# Fitting an antibody to the Doc toxin

How does one binder satisfy a surface that is oily in one place and charged right beside it? This site on Doc, the death on curing toxin from Gammaproteobacteria, sets a hydrophobic loop next to a helix rich in lysine and arginine. Covering both means burying nonpolar groups without stranding charges.

Target sequence: MKLTYTLEAVNDLIRLREFIEDKNPQAAQRIAKELIRGIKQLKSFPLMGVEVEEAPAPEMIRDLIIGGYIARYLVHSNEVYILRIWQHKEQRL

Starting antibody Fv: VH: EVQLVQSGAEVKKPGESLKISCKGSGYTYTNLLIGWVRQMPGKGLEWMGIILVAESDARYSPSFQGQVTISADKSITTAYLQWSSLKASDTAMYYCARVNFLAIYDYWGQGTLVTVSS VL: DIVMTQTPLSSPVTLGQPASISCRSSQSLEDDDGFIILSWLQQRPGQPPRLLIYDVSKRFSGVPDRFSGSGAGTDFTLKISRVEAEDVGVYYCMQSTFNPKTFGGGTKVEIK

The two are predicted to dock like this:
Amino acid sequence: MKLTYTLEAVNDLIRLREFIEDKNPQAAQRIAKELIRGIKQLKSFPLMGVEVEEAPAPEMIRDLIIGGYIARYLVHSNEVYILRIWQHKEQRL
Amino acid sequence: EVQLVQSGAEVKKPGESLKISCKGSGYTYTNLLIGWVRQMPGKGLEWMGIILVAESDARYSPSFQGQVTISADKSITTAYLQWSSLKASDTAMYYCARVNFLAIYDYWGQGTLVTVSS
Amino acid sequence: DIVMTQTPLSSPVTLGQPASISCRSSQSLEDDDGFIILSWLQQRPGQPPRLLIYDVSKRFSGVPDRFSGSGAGTDFTLKISRVEAEDVGVYYCMQSTFNPKTFGGGTKVEIK
Repeated sequence: MKLTYTLEAVNDLIRLREFIEDKNPQAAQRIAKELIRGIKQLKSFPLMGVEVEEAPAPEMIRDLIIGGYIARYLVHSNEVYILRIWQHKEQRL
Repeated sequence: EVQLVQSGAEVKKPGESLKISCKGSGYTYTNLLIGWVRQMPGKGLEWMGIILVAESDARYSPSFQGQVTISADKSITTAYLQWSSLKASDTAMYYCARVNFLAIYDYWGQGTLVTVSS
Repeated sequence: DIVMTQTPLSSPVTLGQPASISCRSSQSLEDDDGFIILSWLQQRPGQPPRLLIYDVSKRFSGVPDRFSGSGAGTDFTLKISRVEAEDVGVYYCMQSTFNPKTFGGGTKVEIK
């Protein structure tokens, strides 16, 4: 399974890292690594994320929750495209 | 919290079939990944395989490929471990564990003791 | 398959004293992105395994701070700074970086 980050997803990662780094530089690096590692699991289990019902092609667009963050991605054939990454506002059970 | 509830202990004879279960419950935001682990009497832990429950997508350790079947029922969030023909050497404790988004085995079931004897 | 070798096999410890458990892998546990996925599990008598430490050194939720992990490359250590009665059991290291996932042989901690 091929895994590709879109330009928007890369910019999201940079923005998130910079935001956290202003408050805690060690946490920023750690969280970025955990996001990359969690997203890497999609190479083995591309359907691990939950379908996004409101999306135009909900069976192809999924959200993976990684700690306090969400990665939205597209699954098509043998490819996974990371579309967006953002912080989950409410992290409750 | 995540909880894994396994089916009860089994006493079987060689050649019989068996299917044991691991039901996931508790609050989760992602599709359930369940790993199966064997512990033979007085021995350590052995990784058997893993399944993505919602998609019935199972992967096996080479040591267990063809020896067991890992399956799932999404509608009741349950993973299964199944033998078509038990052997005495299948006598062991079998654990299931949840695999989280970082590939960490964080929550474990209580275990199912399987005893196979003639 | 990556072989995980634990020492000692048995660690009798006086209550309140430290314990140290070693785990060595047959090859580096670092993947091509620099991640090491090494966990320590506790199995109390008659109970299932329980996660203590993940990612070499991070304590899982609810695990007391007397448990600590360290290591790099092929050598990893679990330390219990002050052993309590409830710490009796068998401790396993587990590598999840590569398939198949493999465990160490276990170290029995007991109060002498």

All structures and changes in binding here are computed, not measured. Numbering is sequential along each chain, and binder residues are marked VH or VL. Each design is compared with the parent sequence, the best so far.

## VH L33S and VL D33Y

Would this pair be expected to raise or lower binding?

Prediction: Lower it, most likely, and sharply.

In the parent sequence, VH L33 rests against Doc's F45 and M48, while VL D33 forms a salt bridge with Doc's K40. Serine gives up nonpolar surface and tyrosine gives up charge. Either could matter, but the design cannot be placed reliably on Doc.

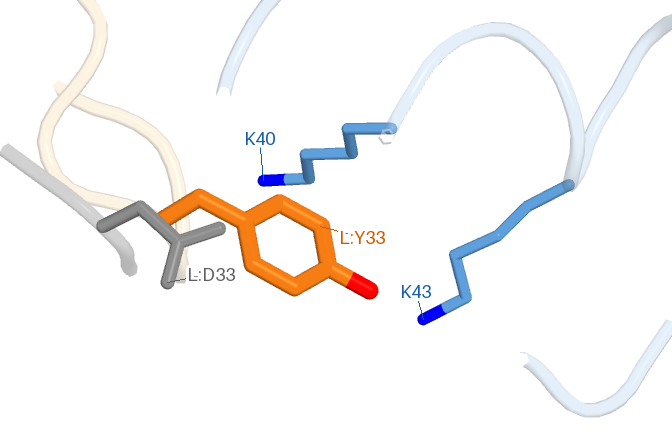
VL D33Y is overlaid on the parent pose near Doc's K40 and K43, with the old side chain gray, the new orange and the target blue. In every panel, a dashed line is a polar contact in that particular model; the text counts only contacts that most of the models share.

## VH I50Y and D57I

Is binding preserved, improved or reduced following these mutations?

Prediction: Reduced.

Both positions originally touch Doc's F45. Tyrosine keeps that contact, isoleucine meets Doc's L47 instead, and VH N31 loses its hydrogen bond to that leucine's backbone. The fit around the loop may be disturbed, though neither mutation can be singled out.

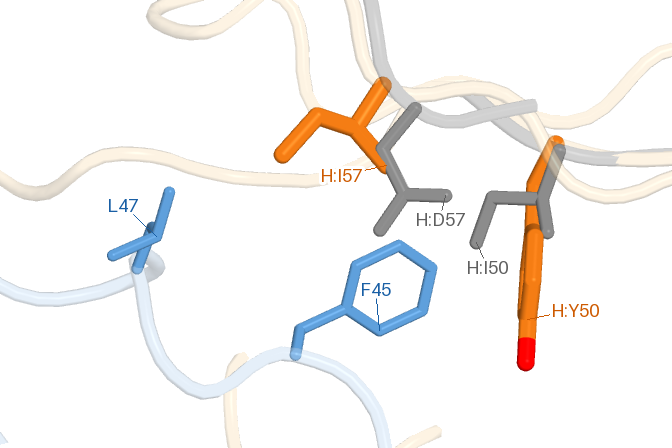
VH I50Y and D57I appear beside Doc's F45 and L47.

## VH T30V, N100G and F101L, with VL I36P

Is this design a tighter or a looser binder than the parent sequence?

Prediction: Much looser.

Beforehand, VH N100 and F101 hydrogen-bond through their backbones to Doc's Q41, and the phenylalanine covers Doc's I66 and G67. VH T30 touches Doc's I65, while VL I36 has no stable contact. No dependable complex emerges, perhaps because glycine and proline reshape the binding loops.

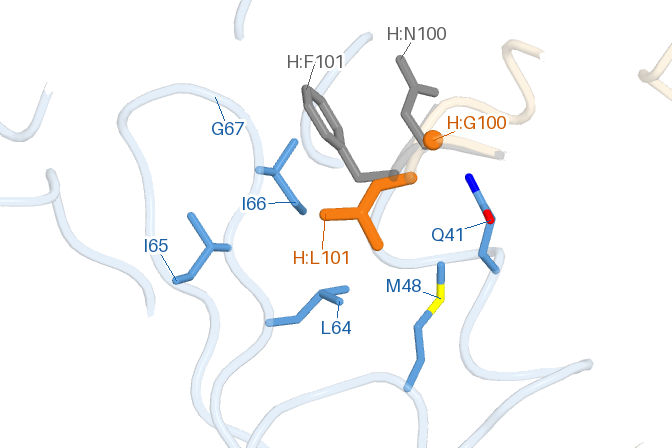
VH N100G and F101L are shown with target residues including Q41, I66 and G67.

## VH N100Y, L102Y and A103K, with VL F35W

Suppose someone swaps in all four. Is that an upgrade for binding?

Prediction: No, a major downgrade.

All four original residues face Doc's helix: VH N100 and A103 at its Q41, VH L102 at its E34 and R37, and VL F35 at its K33, I36 and R37. Every replacement is larger, so crowding is plausible, but there is no trustworthy structure to check.

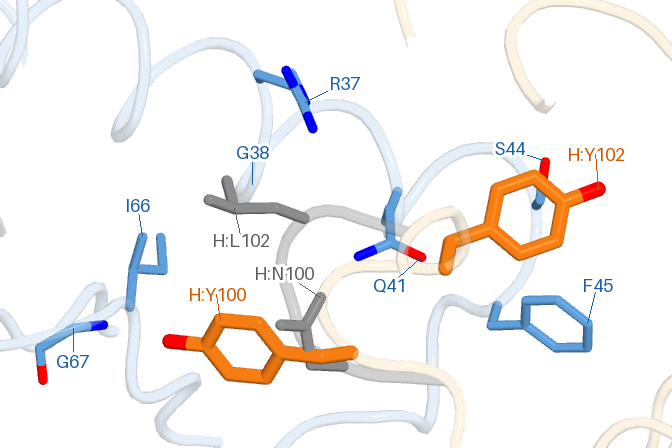
VH N100Y and L102Y are overlaid on the parent pose near Doc's R37, G38 and Q41.

## VH Y27F, Y29N, L52Q and R59F

Should this combination be avoided?

Prediction: Yes, modelled binding drops steeply.

VH L52 normally nestles among Doc's F45, L47 and M48, where polar glutamine seems a poor match. Phenylalanine cannot reproduce the hydrogen bond from VH R59 to Doc's S44 backbone. The original VH Y29 and Y27 touch Doc's I65 and graze its R92, respectively. The new arrangement is uncertain, and blame cannot be divided.

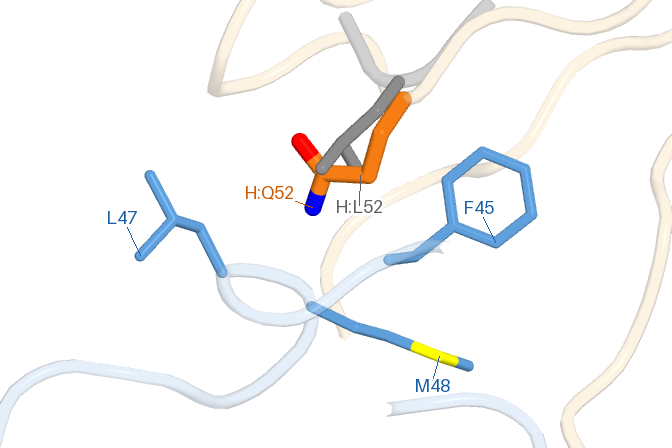
VH L52Q is drawn with Doc's F45, L47 and M48.

## VH L33H and VL F35Y

Are these two mutations worth making?

Prediction: Probably not; binding is expected to fall.

Histidine still touches Doc's F45 and M48. Tyrosine gains a hydrogen bond to Doc's K33 backbone but leaves its I36. Elsewhere, VH L52 loses Doc's L47, and VH N100 loses its bond to Doc's Q41. A polar ring against the oily loop may cost more than the new bond repays.

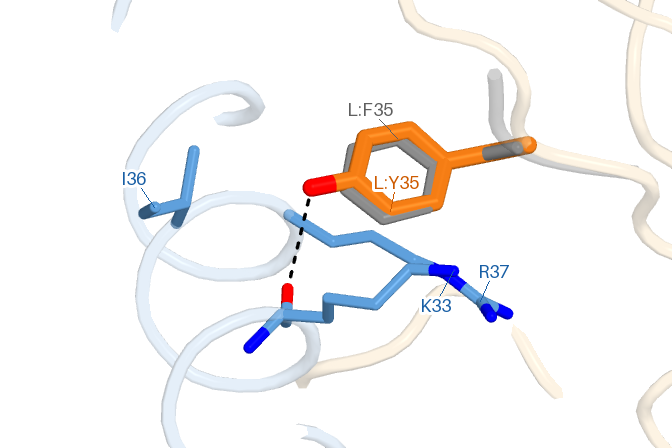
VL F35Y appears beside Doc's K33, I36 and R37.

## VH D57F

Would VH D57F be expected to raise or lower binding?

Prediction: Neither; binding likely stays about the same.

Aspartate and phenylalanine both contact Doc's F45. An aromatic partner apparently adds little at this position, and the mutation is not kept.

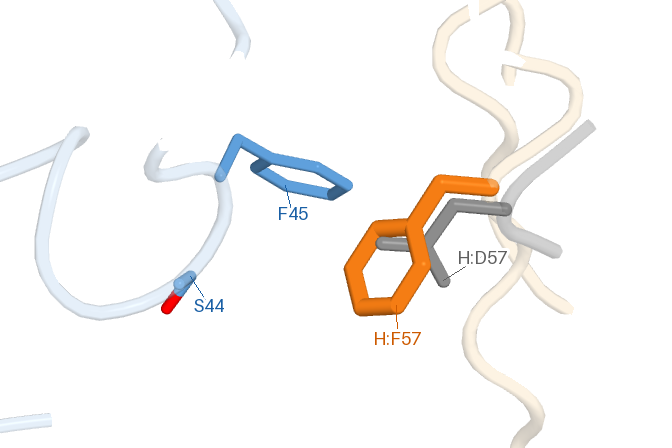
VH D57F is shown with Doc's S44 and F45.

## VH N31G

Is binding preserved, improved or reduced following VH N31G?

Prediction: Essentially preserved.

Asparagine hydrogen-bonds to the backbone of Doc's L47, M48 and G49, whereas glycine merely brushes the methionine. Those bonds may be worth little more than the bonds to water they replace. The parent sequence keeps asparagine.

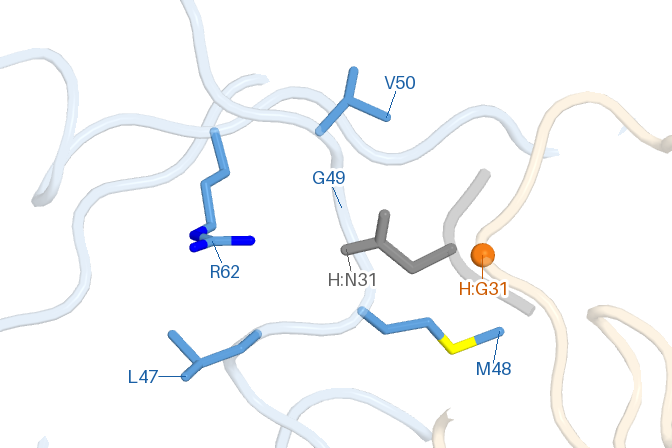
VH N31G is drawn with target residues including L47, M48 and G49.

## VH L52Y and VL F35W

Does this pair make a tighter or a looser binder?

Prediction: Far looser.

Bulkier side chains replace the leucine against Doc's hydrophobic loop and the phenylalanine against its helix. Either could overfill its space, but the design finds no convincing position on Doc, so that remains an inference.

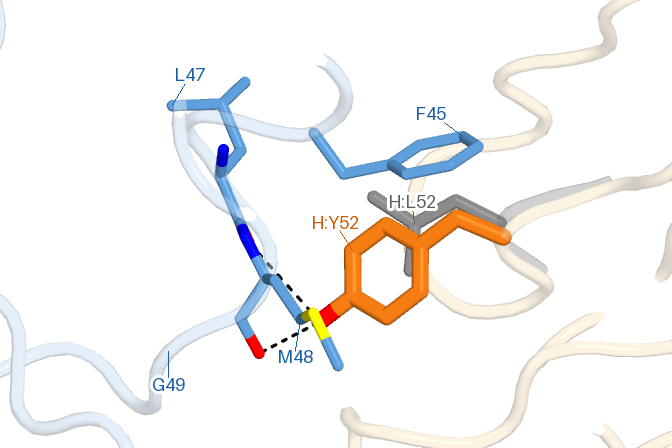
VH L52Y appears with Doc's F45, L47, M48 and G49.

## VL F35G

Suppose glycine replaces VL F35. Is that an upgrade for binding?

Prediction: No, more of a wash.

The ring's contacts with Doc's K33, I36 and R37 disappear, and glycine supplies no lasting substitute. This suggests that phenylalanine gains little from this charged stretch. The parent sequence stands.

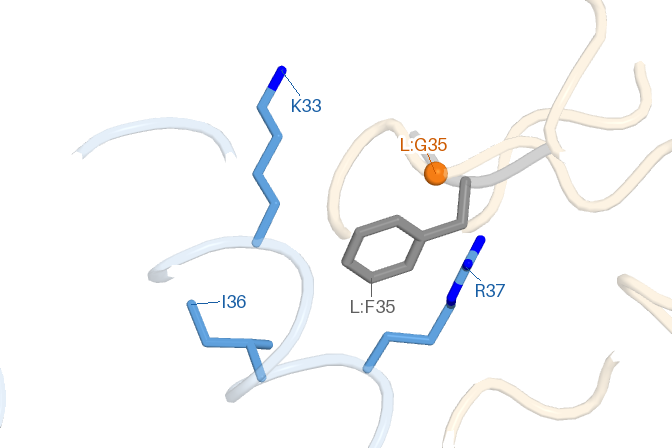
VL F35G is shown beside Doc's K33, I36 and R37.

## VH R59F

Should VH R59F be avoided?

Prediction: Yes, computed binding drops.

Arginine hydrogen-bonds to Doc's S44 backbone and lies against its F45. Phenylalanine does neither, and VH D57 also loses touch with Doc's F45. The position seems to suit a long side chain that can donate a hydrogen bond.

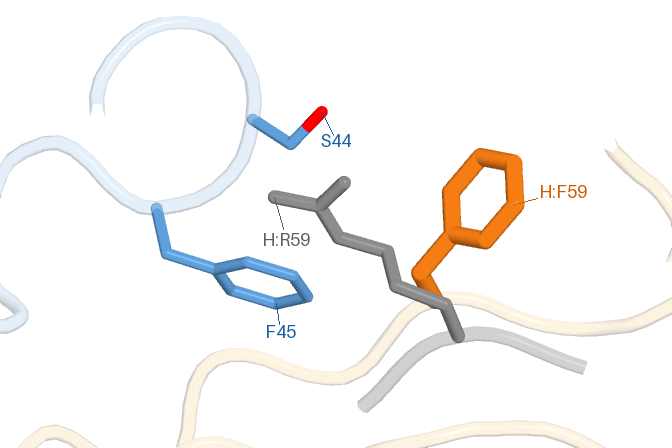
VH R59F is drawn with Doc's S44 and F45.

## VH L52F and A103Y

What about these two aromatic replacements: are they worth it?

Prediction: Probably not; a large fall in binding is expected.

The original leucine sits against Doc's hydrophobic loop, and the alanine just reaches Doc's Q41. With rings at both positions, no reliable binding arrangement appears. Excess bulk is a possible cause at either site.

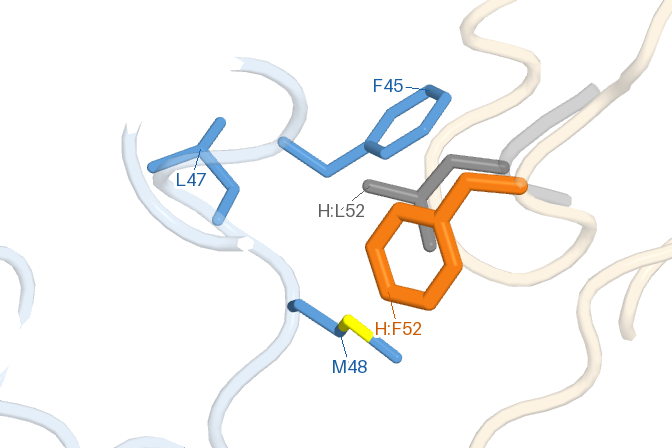
VH L52F appears beside Doc's F45, L47 and M48.

## VL D55A

Would VL D55A be expected to raise or lower binding?

Prediction: Lower it, most likely.

Alanine removes a salt bridge to Doc's R37. VL D31 picks up that arginine and VL K58 reaches Doc's R30, but hydrogen bonds from VH L102 to Doc's R37 and from VH N31 to Doc's M48 vanish. The aspartate may hold the arginine where other contacts need it.

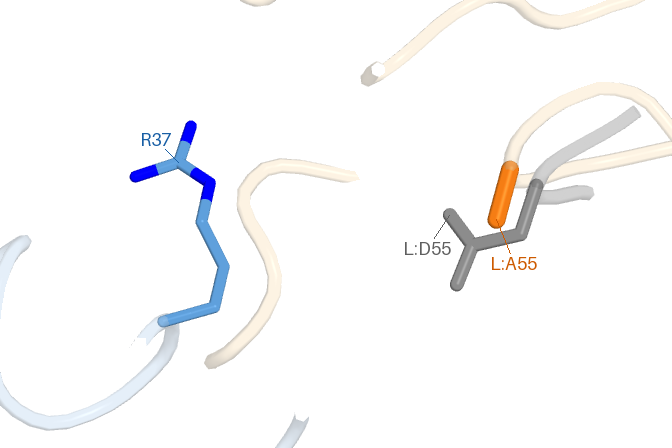
VL D55A is shown with Doc's R37.

## VH I104L

Is binding preserved, improved or reduced following VH I104L?

Prediction: Preserved, more or less.

Both isomers only graze Doc's R37, so little is likely at stake. VH T30 trades Doc's I65 for its M48. The parent sequence remains the starting antibody.

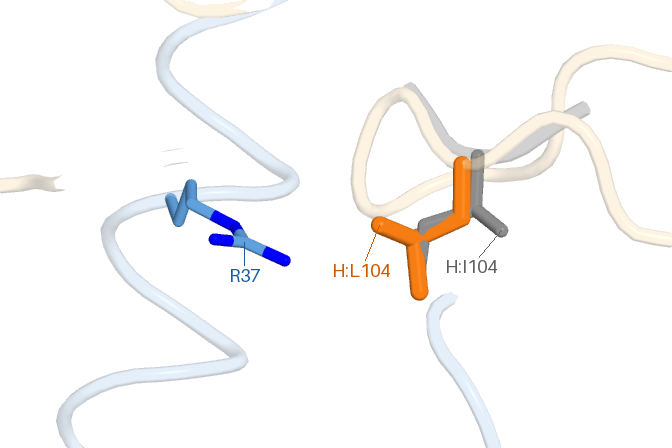
VH I104L is drawn beside Doc's R37.

## VH D57E, A103G and I104T, with VL F35D

Is this design a tighter or a looser binder?

Prediction: Tighter.

Where phenylalanine offered only packing, VL D35 forms salt bridges with Doc's R37 and K40. VH E57 still touches Doc's F45, while VH G103 and T104 make little or no contact. Elsewhere, VH F101 gains a backbone hydrogen bond with Doc's G38, VL D55 pairs with Doc's K33, and VH N31 loses its bonds to the loop.

Better charge matching is a plausible explanation, though no mutation is tested alone. All four enter the parent sequence.

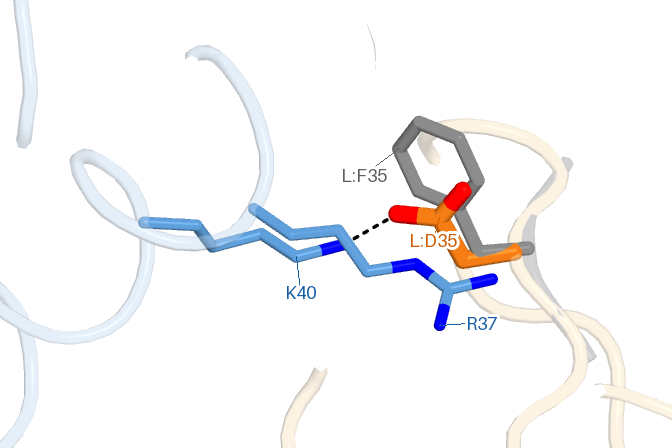
VL F35D appears with Doc's R37 and K40, the old binder overlaid on the new pose.

## VH G103D

Suppose aspartate replaces VH G103. Is that an upgrade for binding?

Prediction: Yes, an upgrade.

Glycine scarcely reaches Doc's Q41, whereas aspartate rests against it and forms a hydrogen bond. VH F101 also gains contact with Doc's L64. A short hydrogen-bond acceptor seems well matched to the glutamine's amide, and the mutation is carried forward.

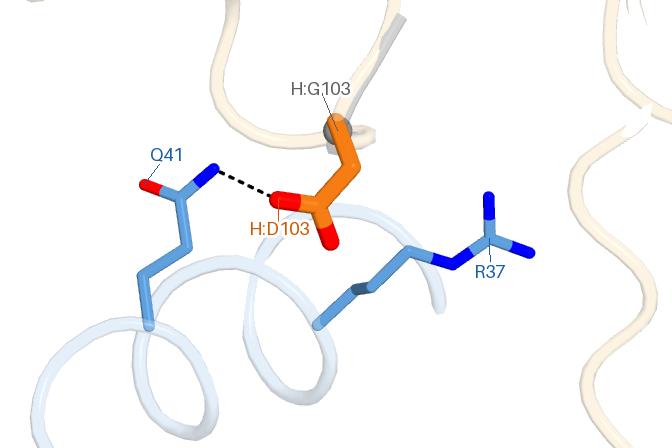
VH G103D is shown with Doc's R37 and Q41.

## VH Y29S, E55R, E57D and D103G

Should this set be avoided?

Prediction: Not necessarily; it looks neutral for binding.

VH G103 gives up the hydrogen bond to Doc's Q41. VH R55 bonds to the backbone of Doc's L47 and G49, but replaces a salt bridge to its R62 with a like charge. VH D57 keeps contact with Doc's F45, VH I50 loses it, and VH position 29 stays disengaged. Gains and losses may cancel, and the parent sequence is unchanged.

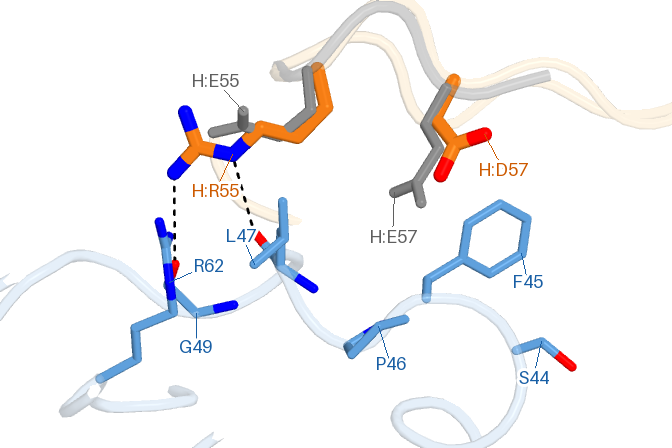
VH E55R and E57D appear with target residues including F45, L47, G49 and R62.

## VH A54S and E55R

Is this pair worth making?

Prediction: Probably, yes. A gain in binding is expected.

VH position 54 has no stable contact before or after. VH R55 touches Doc's L47, as glutamate does, but brings positive charge near Doc's R62 in place of a salt bridge. VH F101 loses Doc's L64. These contacts do not explain the gain. Both mutations are kept.

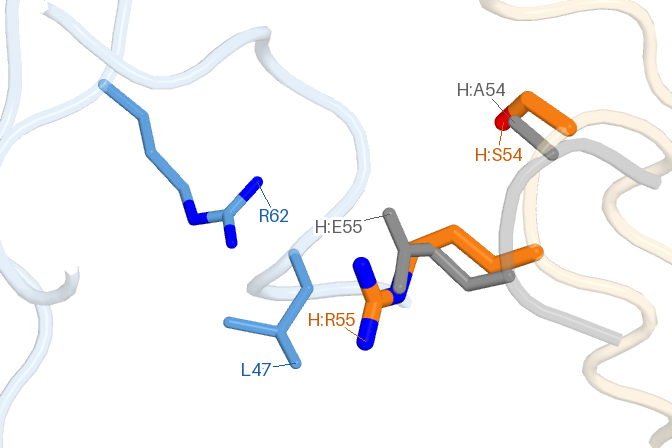
VH A54S and E55R are drawn with Doc's L47 and R62.

## What does Doc want from a binder?

The best design carries VH A54S, E55R, D57E, A103D and I104T with VL F35D. It is predicted to bind far better than the starting antibody, with a confidently modelled interface.

Final sequence: VH: EVQLVQSGAEVKKPGESLKISCKGSGYTYTNLLIGWVRQMPGKGLEWMGIILVSRSEARYSPSFQGQVTISADKSITTAYLQWSSLKASDTAMYYCARVNFLDTYDYWGQGTLVTVSS VL: DIVMTQTPLSSPVTLGQPASISCRSSQSLEDDDGDIILSWLQQRPGQPPRLLIYDVSKRFSGVPDRFSGSGAGTDFTLKISRVEAEDVGVYYCMQSTFNPKTFGGGTKVEIK

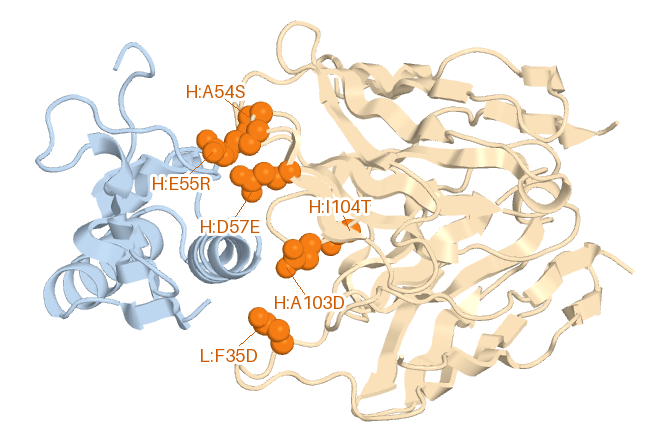
The final complex shows Doc in pale blue and the binder in pale orange, with side chains that differ from the start as orange spheres.

Along the helix, the predictions favor acidic partners: VL D31, D33, D35 and D55 surround Doc's K33, R37 and K40, with the clearest evidence for VL D55. Doc's Q41 favors a short acceptor, VH D103, while the backbone of VH N100, F101 and L102 bonds to the same helix.

At Doc's F45 and M48, the predictions favor keeping the medium-sized aliphatic VH L33, I50 and L52, flanked by VH R59 as a hydrogen-bond donor. VH positions 31, 57 and 104 tolerate the single mutations tried, and VH S54 with R55 is favored as a pair for unclear reasons.

The predictions argue against removing the charge at VL 55 or the donor at VH 59. Less certainly, since these mutations come in groups, they also disfavor polar residues at VH 33 and 52, aromatic rings at VH 50 and 52, and extensive remodelling of VH 100 to 102.